The binder covered a mostly helical face of an antirestriction protein from Burkholderiaceae, where exposed leucine, proline and methionine side chains lay among charged residues. All structures and outcomes described here were computed, and none was tested by experiment.

Target sequence: MMPITVTKVSDAQRLNFLPSMFGSTMMRAEALLFNYAEQLAPDSYRGGYWDYYKTSNDTGYAAPSTPERYKLAVQGNGFEGEMSNDAAGIVFTLYVFNQLCHQTHARGLHELSEELADRYYALREYAMQHAERGLILHAID

Starting binder: SKLDTILKGAREYLDEEELRMFKRYVKRKMKEMGIKESDPDFMKLVYQIFALYVFPDDPEYALEKFEKLAGKGA

Predicted complex (target, then binder):
Amino acid sequence: MMPITVTKVSDAQRLNFLPSMFGSTMMRAEALLFNYAEQLAPDSYRGGYWDYYKTSNDTGYAAPSTPERYKLAVQGNGFEGEMSNDAAGIVFTLYVFNQLCHQTHARGLHELSEELADRYYALREYAMQHAERGLILHAID
Amino acid sequence: SKLDTILKGAREYLDEEELRMFKRYVKRKMKEMGIKESDPDFMKLVYQIFALYVFPDDPEYALEKFEKLAGKGA
Repeated sequence: MMPITVTKVSDAQRLNFLPSMFGSTMMRAEALLFNYAEQLAPDSYRGGYWDYYKTSNDTGYAAPSTPERYKLAVQGNGFEGEMSNDAAGIVFTLYVFNQLCHQTHARGLHELSEELADRYYALREYAMQHAERGLILHAID
Repeated sequence: SKLDTILKGAREYLDEEELRMFKRYVKRKMKEMGIKESDPDFMKLVYQIFALYVFPDDPEYALEKFEKLAGKGA
């Protein structure tokens, strides 16, 4: 089993991150990240800066830089738990990939939909190696 | 403002929802990068974001096409 590595996206490369992950849905993806953070972590998320990360298996995620701890509540599956901002960012990004995959499929954008699905599953693979994998996987179940 | 003027030109390529999202996206990137409308790099930032949106797989091509359209429409 090969470990998946993660690299923080530099300031010089930030502008390219969302287009590279989400294609033409890049602006909607950013809005959804904020909306999921507000929806799933209303007592923790206060806006602010997000860090971007790329993984060695060709996906990535965005994570709020503050606060360091996130209390998530997922209405649909009953999950309630507290995790790092890094783990929360992975959860939010998985929700965004999933939603945009379905939206682009419904709109007939099948190549983009397949790319988003591939990135979803690649990020889920990274999540299975994460120290907080139990929390992440329950939150997305 | 300069951004509002650019958005008027972009109306030929973006619908109303896209224009609203584009304006918010640009403003957020300006804040993240510390760029104001008075900065010499402001126009480049706006063009880069537009090109990345339209042609995310080939940004050099997109930027070339957008510059030609912007220069012609200016």

The 74-residue binder met this surface with its second and third helices. Each step altered the reference, the best design up to that point.

## Step 1: L52I

Introducing L52I gave tighter predicted binding. In the binder's third helix, Leu52 had rested against target Pro19. Isoleucine kept that contact and added Gly23, Ser24 and Met26, suggesting that its branching suited this shallow patch. The variant became the reference.

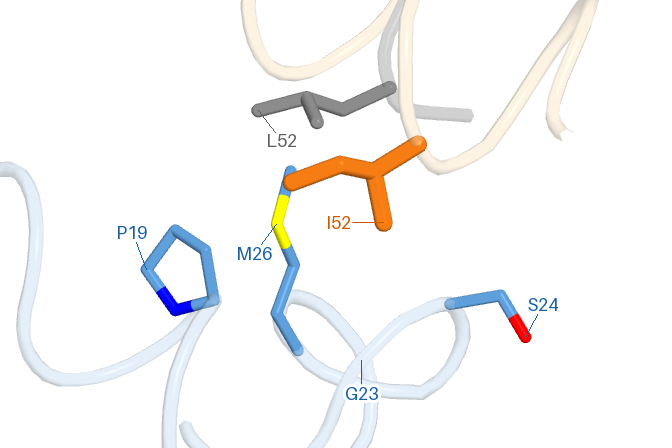
L52I beside target Pro19, Gly23, Ser24 and Met26, with the old side chain gray, the new one orange and target residues blue. Each close-up shows one of several predicted models, with close polar atoms joined by dashes; only those that persist from model to model count as bonds in the text.

## Step 2: F22M/K29R/Y53F

F22M/K29R/Y53F made predicted binding much weaker. Binder Lys29, in the second helix, had touched target Leu15, paired with Glu30 and hydrogen-bonded to the target's Tyr52. Arginine retained only the salt bridge, while binder positions 22 and 53 stayed against target Met27. The lost lysine contacts offered a possible cause, though no substitution was isolated.

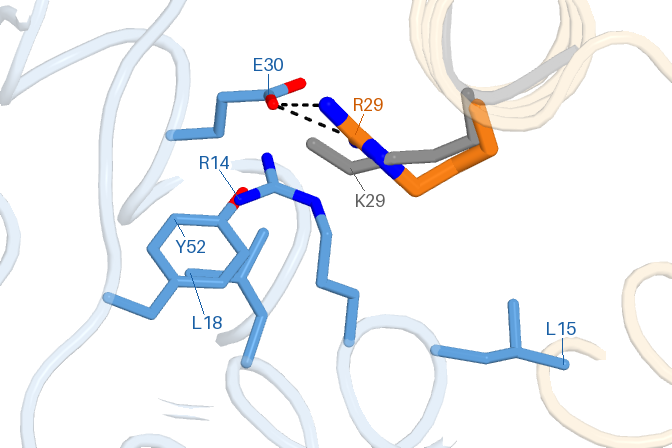
K29R with target Arg14, Leu15, Glu30 and Tyr52.

## Step 3: M33F/K44Y/I52T

M33F/K44Y/I52T likely disfavored complex formation, by a wide predicted margin. Binder Phe33 preserved methionine's contacts with target Arg14 and Leu15, and Tyr44 kept a hydrogen bond to target Asn16 while reaching Leu15. However, binder Leu45 left Leu15, and Thr52 lost target Ser24 and brought a hydroxyl to a largely nonpolar patch.

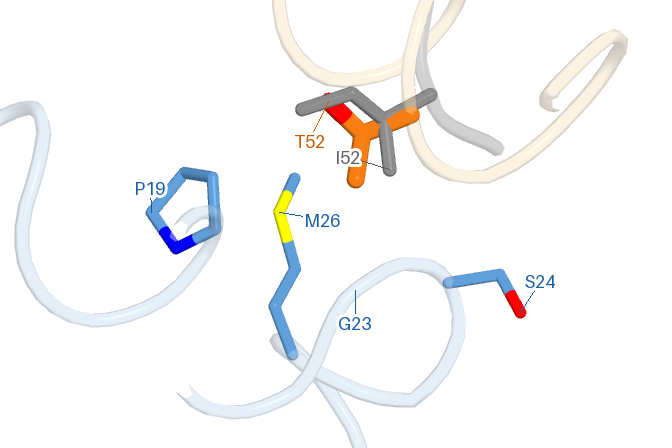
I52T with target Pro19, Gly23, Ser24 and Met26.

## Step 4: R28Y/E32T/I35L

R28Y/E32T/I35L left a far weaker predicted binder, with no reliable placement on the target. Binder Arg28 had paired with target Glu30 and lain against Phe34, while binder Glu32 had paired with target Arg14. Removing both charges probably mattered more than altering the binder's loop residue Ile35, which only grazed target Leu15.

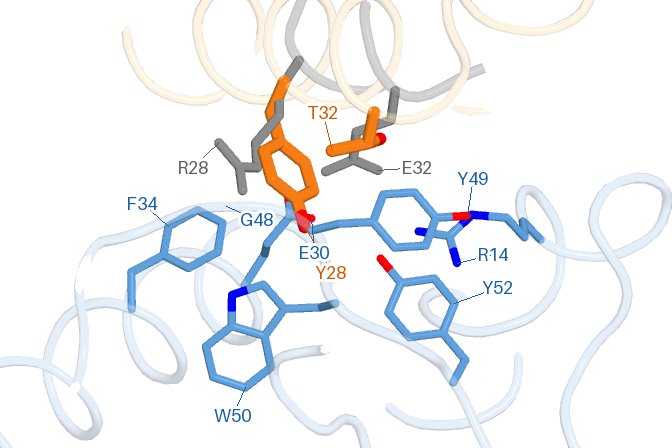
R28Y and E32T with target Arg14, Glu30, Phe34 and Tyr49.

## Step 5: M21Q/Y25F/R28E

For target binding, M21Q/Y25F/R28E was predicted to be far inferior to the reference, and the complex could not be modelled with confidence. The binder lost a nonpolar partner for target Met27, the hydroxyl of a tyrosine lying against target Glu30, and a positive charge facing that same glutamate. Repulsion between binder Glu28 and target Glu30 was one plausible contributor.

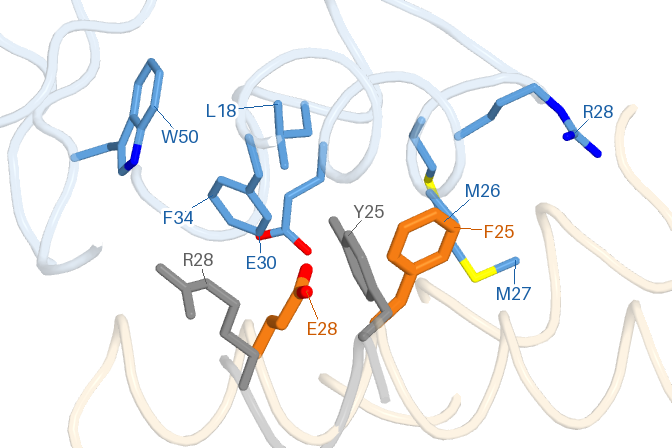
Y25F and R28E, laid onto the earlier pose, with target Leu18, Met27, Glu30 and Phe34.

## Step 6: M33R

Introducing M33R gave much looser predicted binding and no dependable pose. Binder Met33, in the second helix, had packed against target Arg14 and Leu15. In this background, arginine may have sacrificed that packing while bringing two positive charges together.

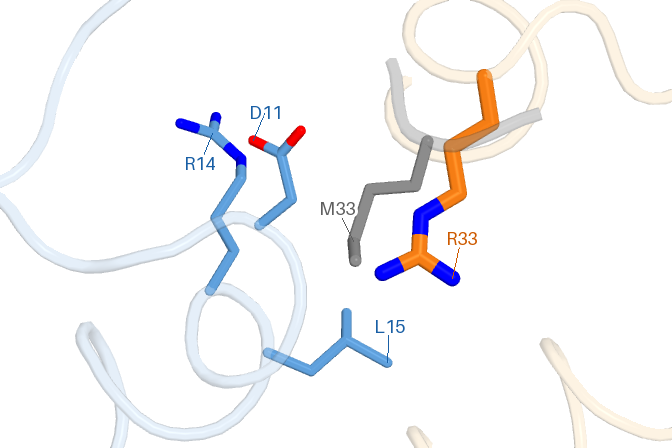
M33R with target Asp11, Arg14 and Leu15.

## Step 7: Y25L

Y25L made predicted binding far weaker, leaving the binder's position uncertain. Its Tyr25, in the middle of the second helix, had spanned target Leu18, Met27 and Glu30. Leucine presumably lacked the reach and flat surface to bridge them.

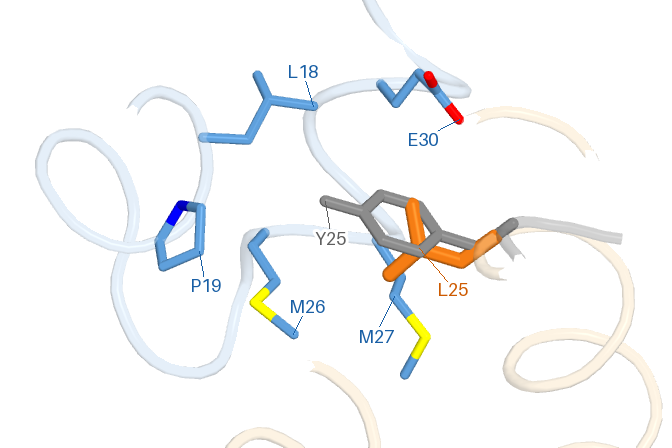
Y25L, laid onto the earlier pose, with target Leu18, Met26, Met27 and Glu30.

## Step 8: K29R/I52V/Y53K

K29R/I52V/Y53K likely disfavored complex formation. Binder Arg29 held target Leu15 and Glu30 but again lacked the hydrogen bond to the target's Tyr52. The smaller Val52 touched only target Met26, and Lys53 replaced a ring against target Met27. Binder Phe22 and Tyr25 gained packing on those methionines, apparently too little to compensate.

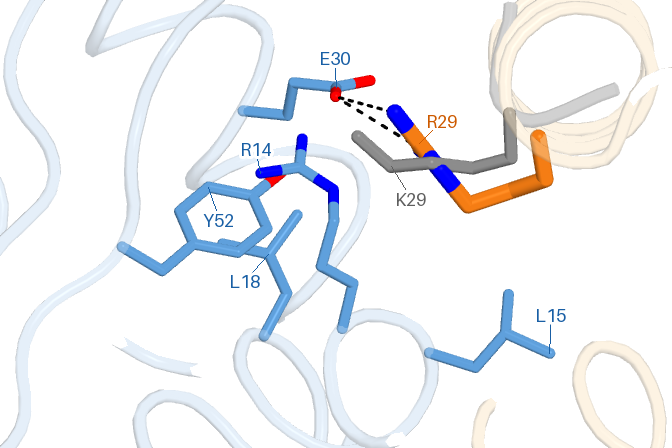
K29R with target Arg14, Leu15, Glu30 and Tyr52.

## Step 9: I52T

I52T alone left a much weaker predicted binder. Threonine kept target Gly23 and Met26 but lost Pro19 and Ser24, although binder Tyr25 gained Met26. Threonine branches as isoleucine does, so the site appeared to need nonpolar bulk. This substitution could have accounted for much of the decline in step 3.

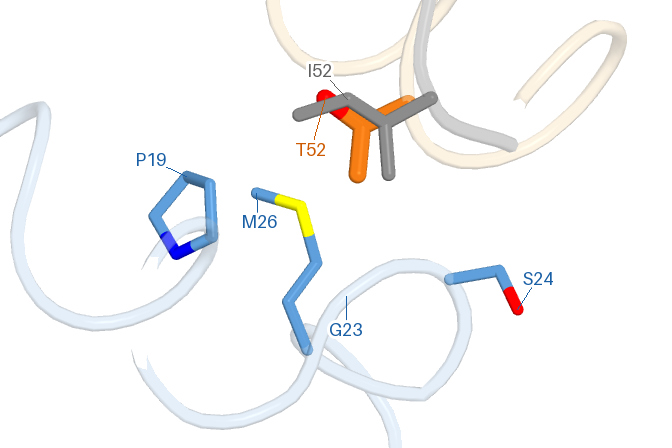
I52T with target Pro19, Gly23, Ser24 and Met26.

## Step 10: L14M/M33R/I52L

In binding the target, L14M/M33R/I52L was predicted to be superior to the reference. The restored binder Leu52 lay on target Leu15 and Pro19, Arg33 only brushed Leu15, and Met14, in a binder loop, made no lasting contact. Elsewhere, binder Phe22, Tyr25 and Ile49 gained packing on target Met27, Met26 and Leu15, respectively, and binder Lys29 no longer sat close to target Arg14.

M33R had been costly by itself, so its effect apparently depended on the accompanying residues, and no single substitution could be credited. All three were carried into the new reference.

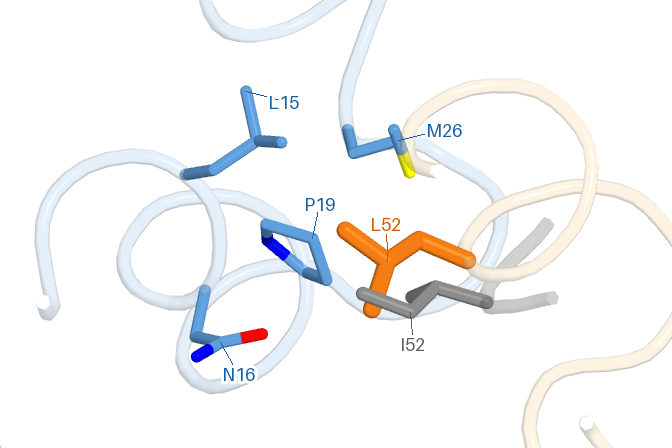
I52L with target Leu15, Asn16, Pro19 and Met26.

## Step 11: M21E/E67K/G71A

Introducing M21E/E67K/G71A gave much looser predicted binding. Binder Glu21 stayed against target Met27 and even gained a salt bridge with the target's Arg28, while the two fourth-helix positions remained off the interface. The contacts did not explain the decline, although placing a carboxylate against methionine may have carried a cost.

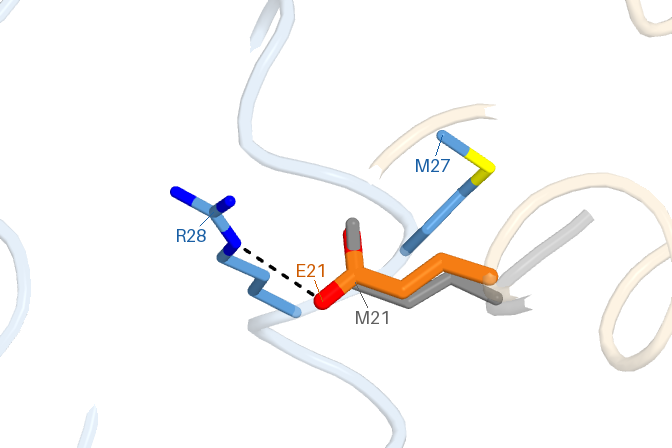
M21E with target Met27 and Arg28.

## Step 12: Y25W/Q48A/Y53T

Y25W/Q48A/Y53T made predicted binding far weaker, and no credible pose emerged. Binder Tyr25 and Tyr53 had both covered target Met26 and Met27, and binder Gln48 had touched target Leu15. Tryptophan may have crowded the site while the two smaller residues left gaps, but these effects were not separated.

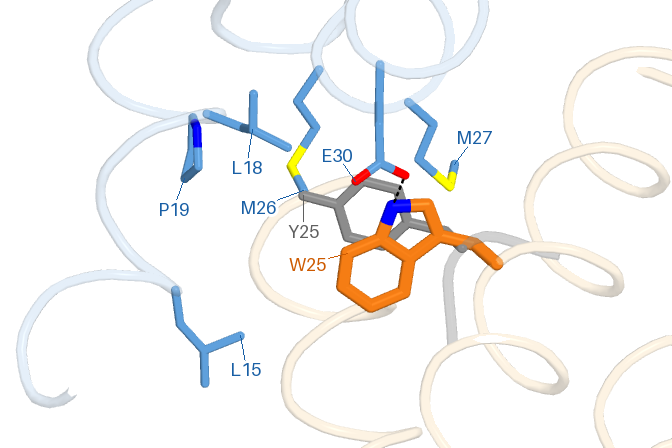
Y25W with target Leu18, Met26, Met27 and Glu30.

## Step 13: E32S/L45Y/L52Y

E32S/L45Y/L52Y likely disfavored complex formation, and heavily so. Binder Ser32 touched target Tyr49 but forfeited the salt bridge with Arg14. Binder Tyr45 and Gln48 lost target Leu15, whereas the binder's new Tyr52 kept Leu15 and Pro19 and added Asn16. The larger rings may have disturbed the third helix's fit.

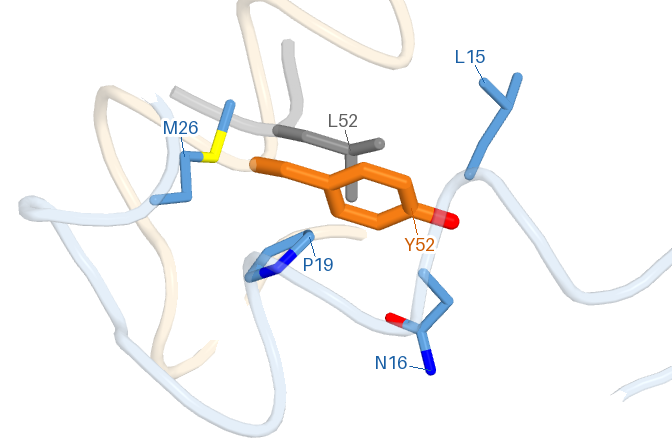
L52Y with target Leu15, Asn16, Pro19 and Met26.

## Step 14: A10L/K44E/K68E

A10L/K44E/K68E left a binder predicted to be about as good as before. These positions, in the binder's first, third and fourth helices, had no persistent target contact before or after, which probably explained why two charge reversals were tolerated. The reference was retained.

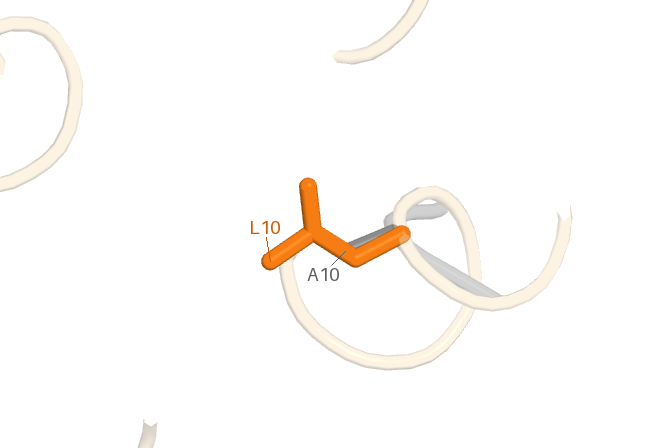
A10L, with no target residue near enough to be drawn.

## Step 15: F22L

For target binding, F22L was predicted to be far inferior to the reference. Leucine still touched target Met27, but binder Pro56 now met target Pro19 and Gly23, and binder Asp57 approached the like charge of target Glu115. The phenylalanine ring may therefore have helped set how the binder sat on the target.

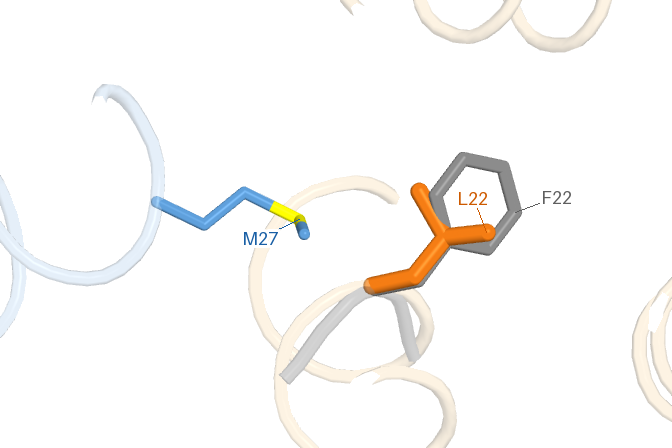
F22L with target Met27.

## Step 16: E17K

Introducing E17K gave much looser predicted binding. Glu17, early in the binder's second helix, had formed a salt bridge with the target's Arg28, and lysine found no stable partner. This peripheral ion pair appeared to matter considerably.

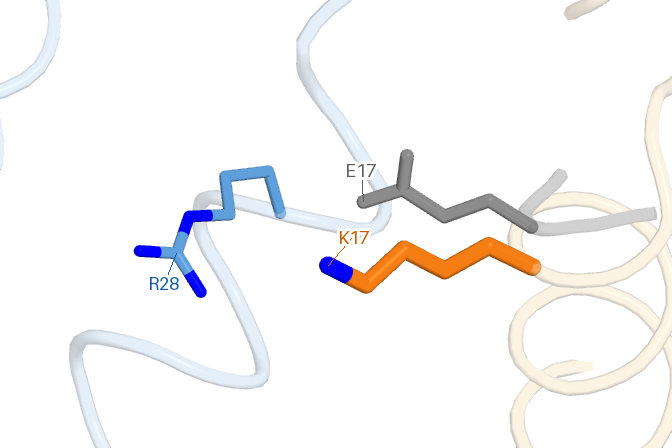
E17K with target Arg28.

## Step 17: F22H

F22H made predicted binding far weaker, with no trustworthy pose. Binder Phe22 had packed against target Met27, and histidine offered a smaller, more polar ring. Together with F22L, this suggested that the position needed both size and nonpolar character.

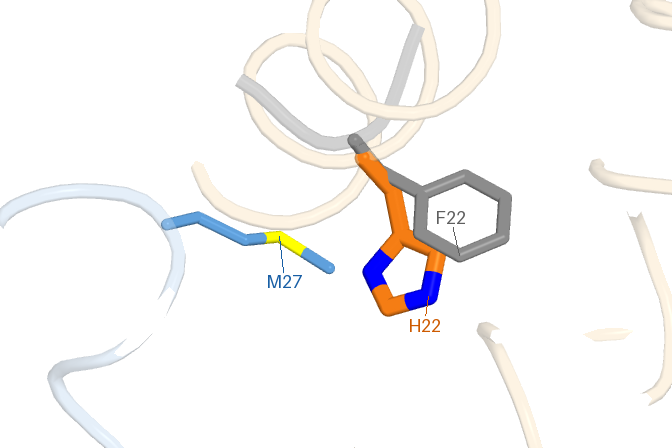
F22H with target Met27.

## The final design and the target's preferences

The best design came from step 10 and differed from the start only by L14M/M33R. Its interface was modelled with confidence, and its predicted binding was far better than that of the starting binder.

Final binder: SKLDTILKGAREYMDEEELRMFKRYVKRKMKERGIKESDPDFMKLVYQIFALYVFPDDPEYALEKFEKLAGKGA

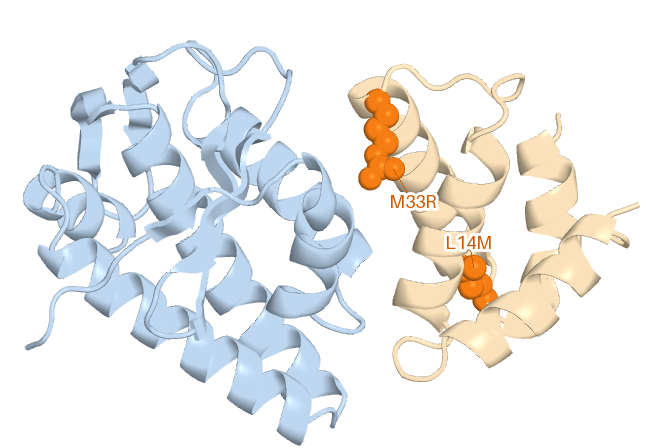
The final complex, with the target pale blue, the binder pale orange and the side chains that differ from the start as orange spheres.

The predictions favored nonpolar cover over two target patches. Around target Leu18, Met26 and Met27, the binder supplied Met21, Phe22, Tyr25 and Tyr53, with the clearest evidence for keeping the large rings at 22 and 25. Over target Leu15 and Pro19 lay binder Leu45, Gln48, Ile49 and Leu52. Position 52 suited leucine or isoleucine, depending on the background.

They also favored complementary charges around these patches: binder Glu17 against target Arg28, binder Arg28 and Lys29 against target Glu30, and binder Glu32 against target Arg14. Only the first pairing was tested alone.

The computed outcomes argued against smaller side chains at binder positions 22 and 25, threonine at 52 and a positive charge at 17. Arginine at 33 was favored only in combination, a reminder that a substitution's predicted value could depend on the rest of the design.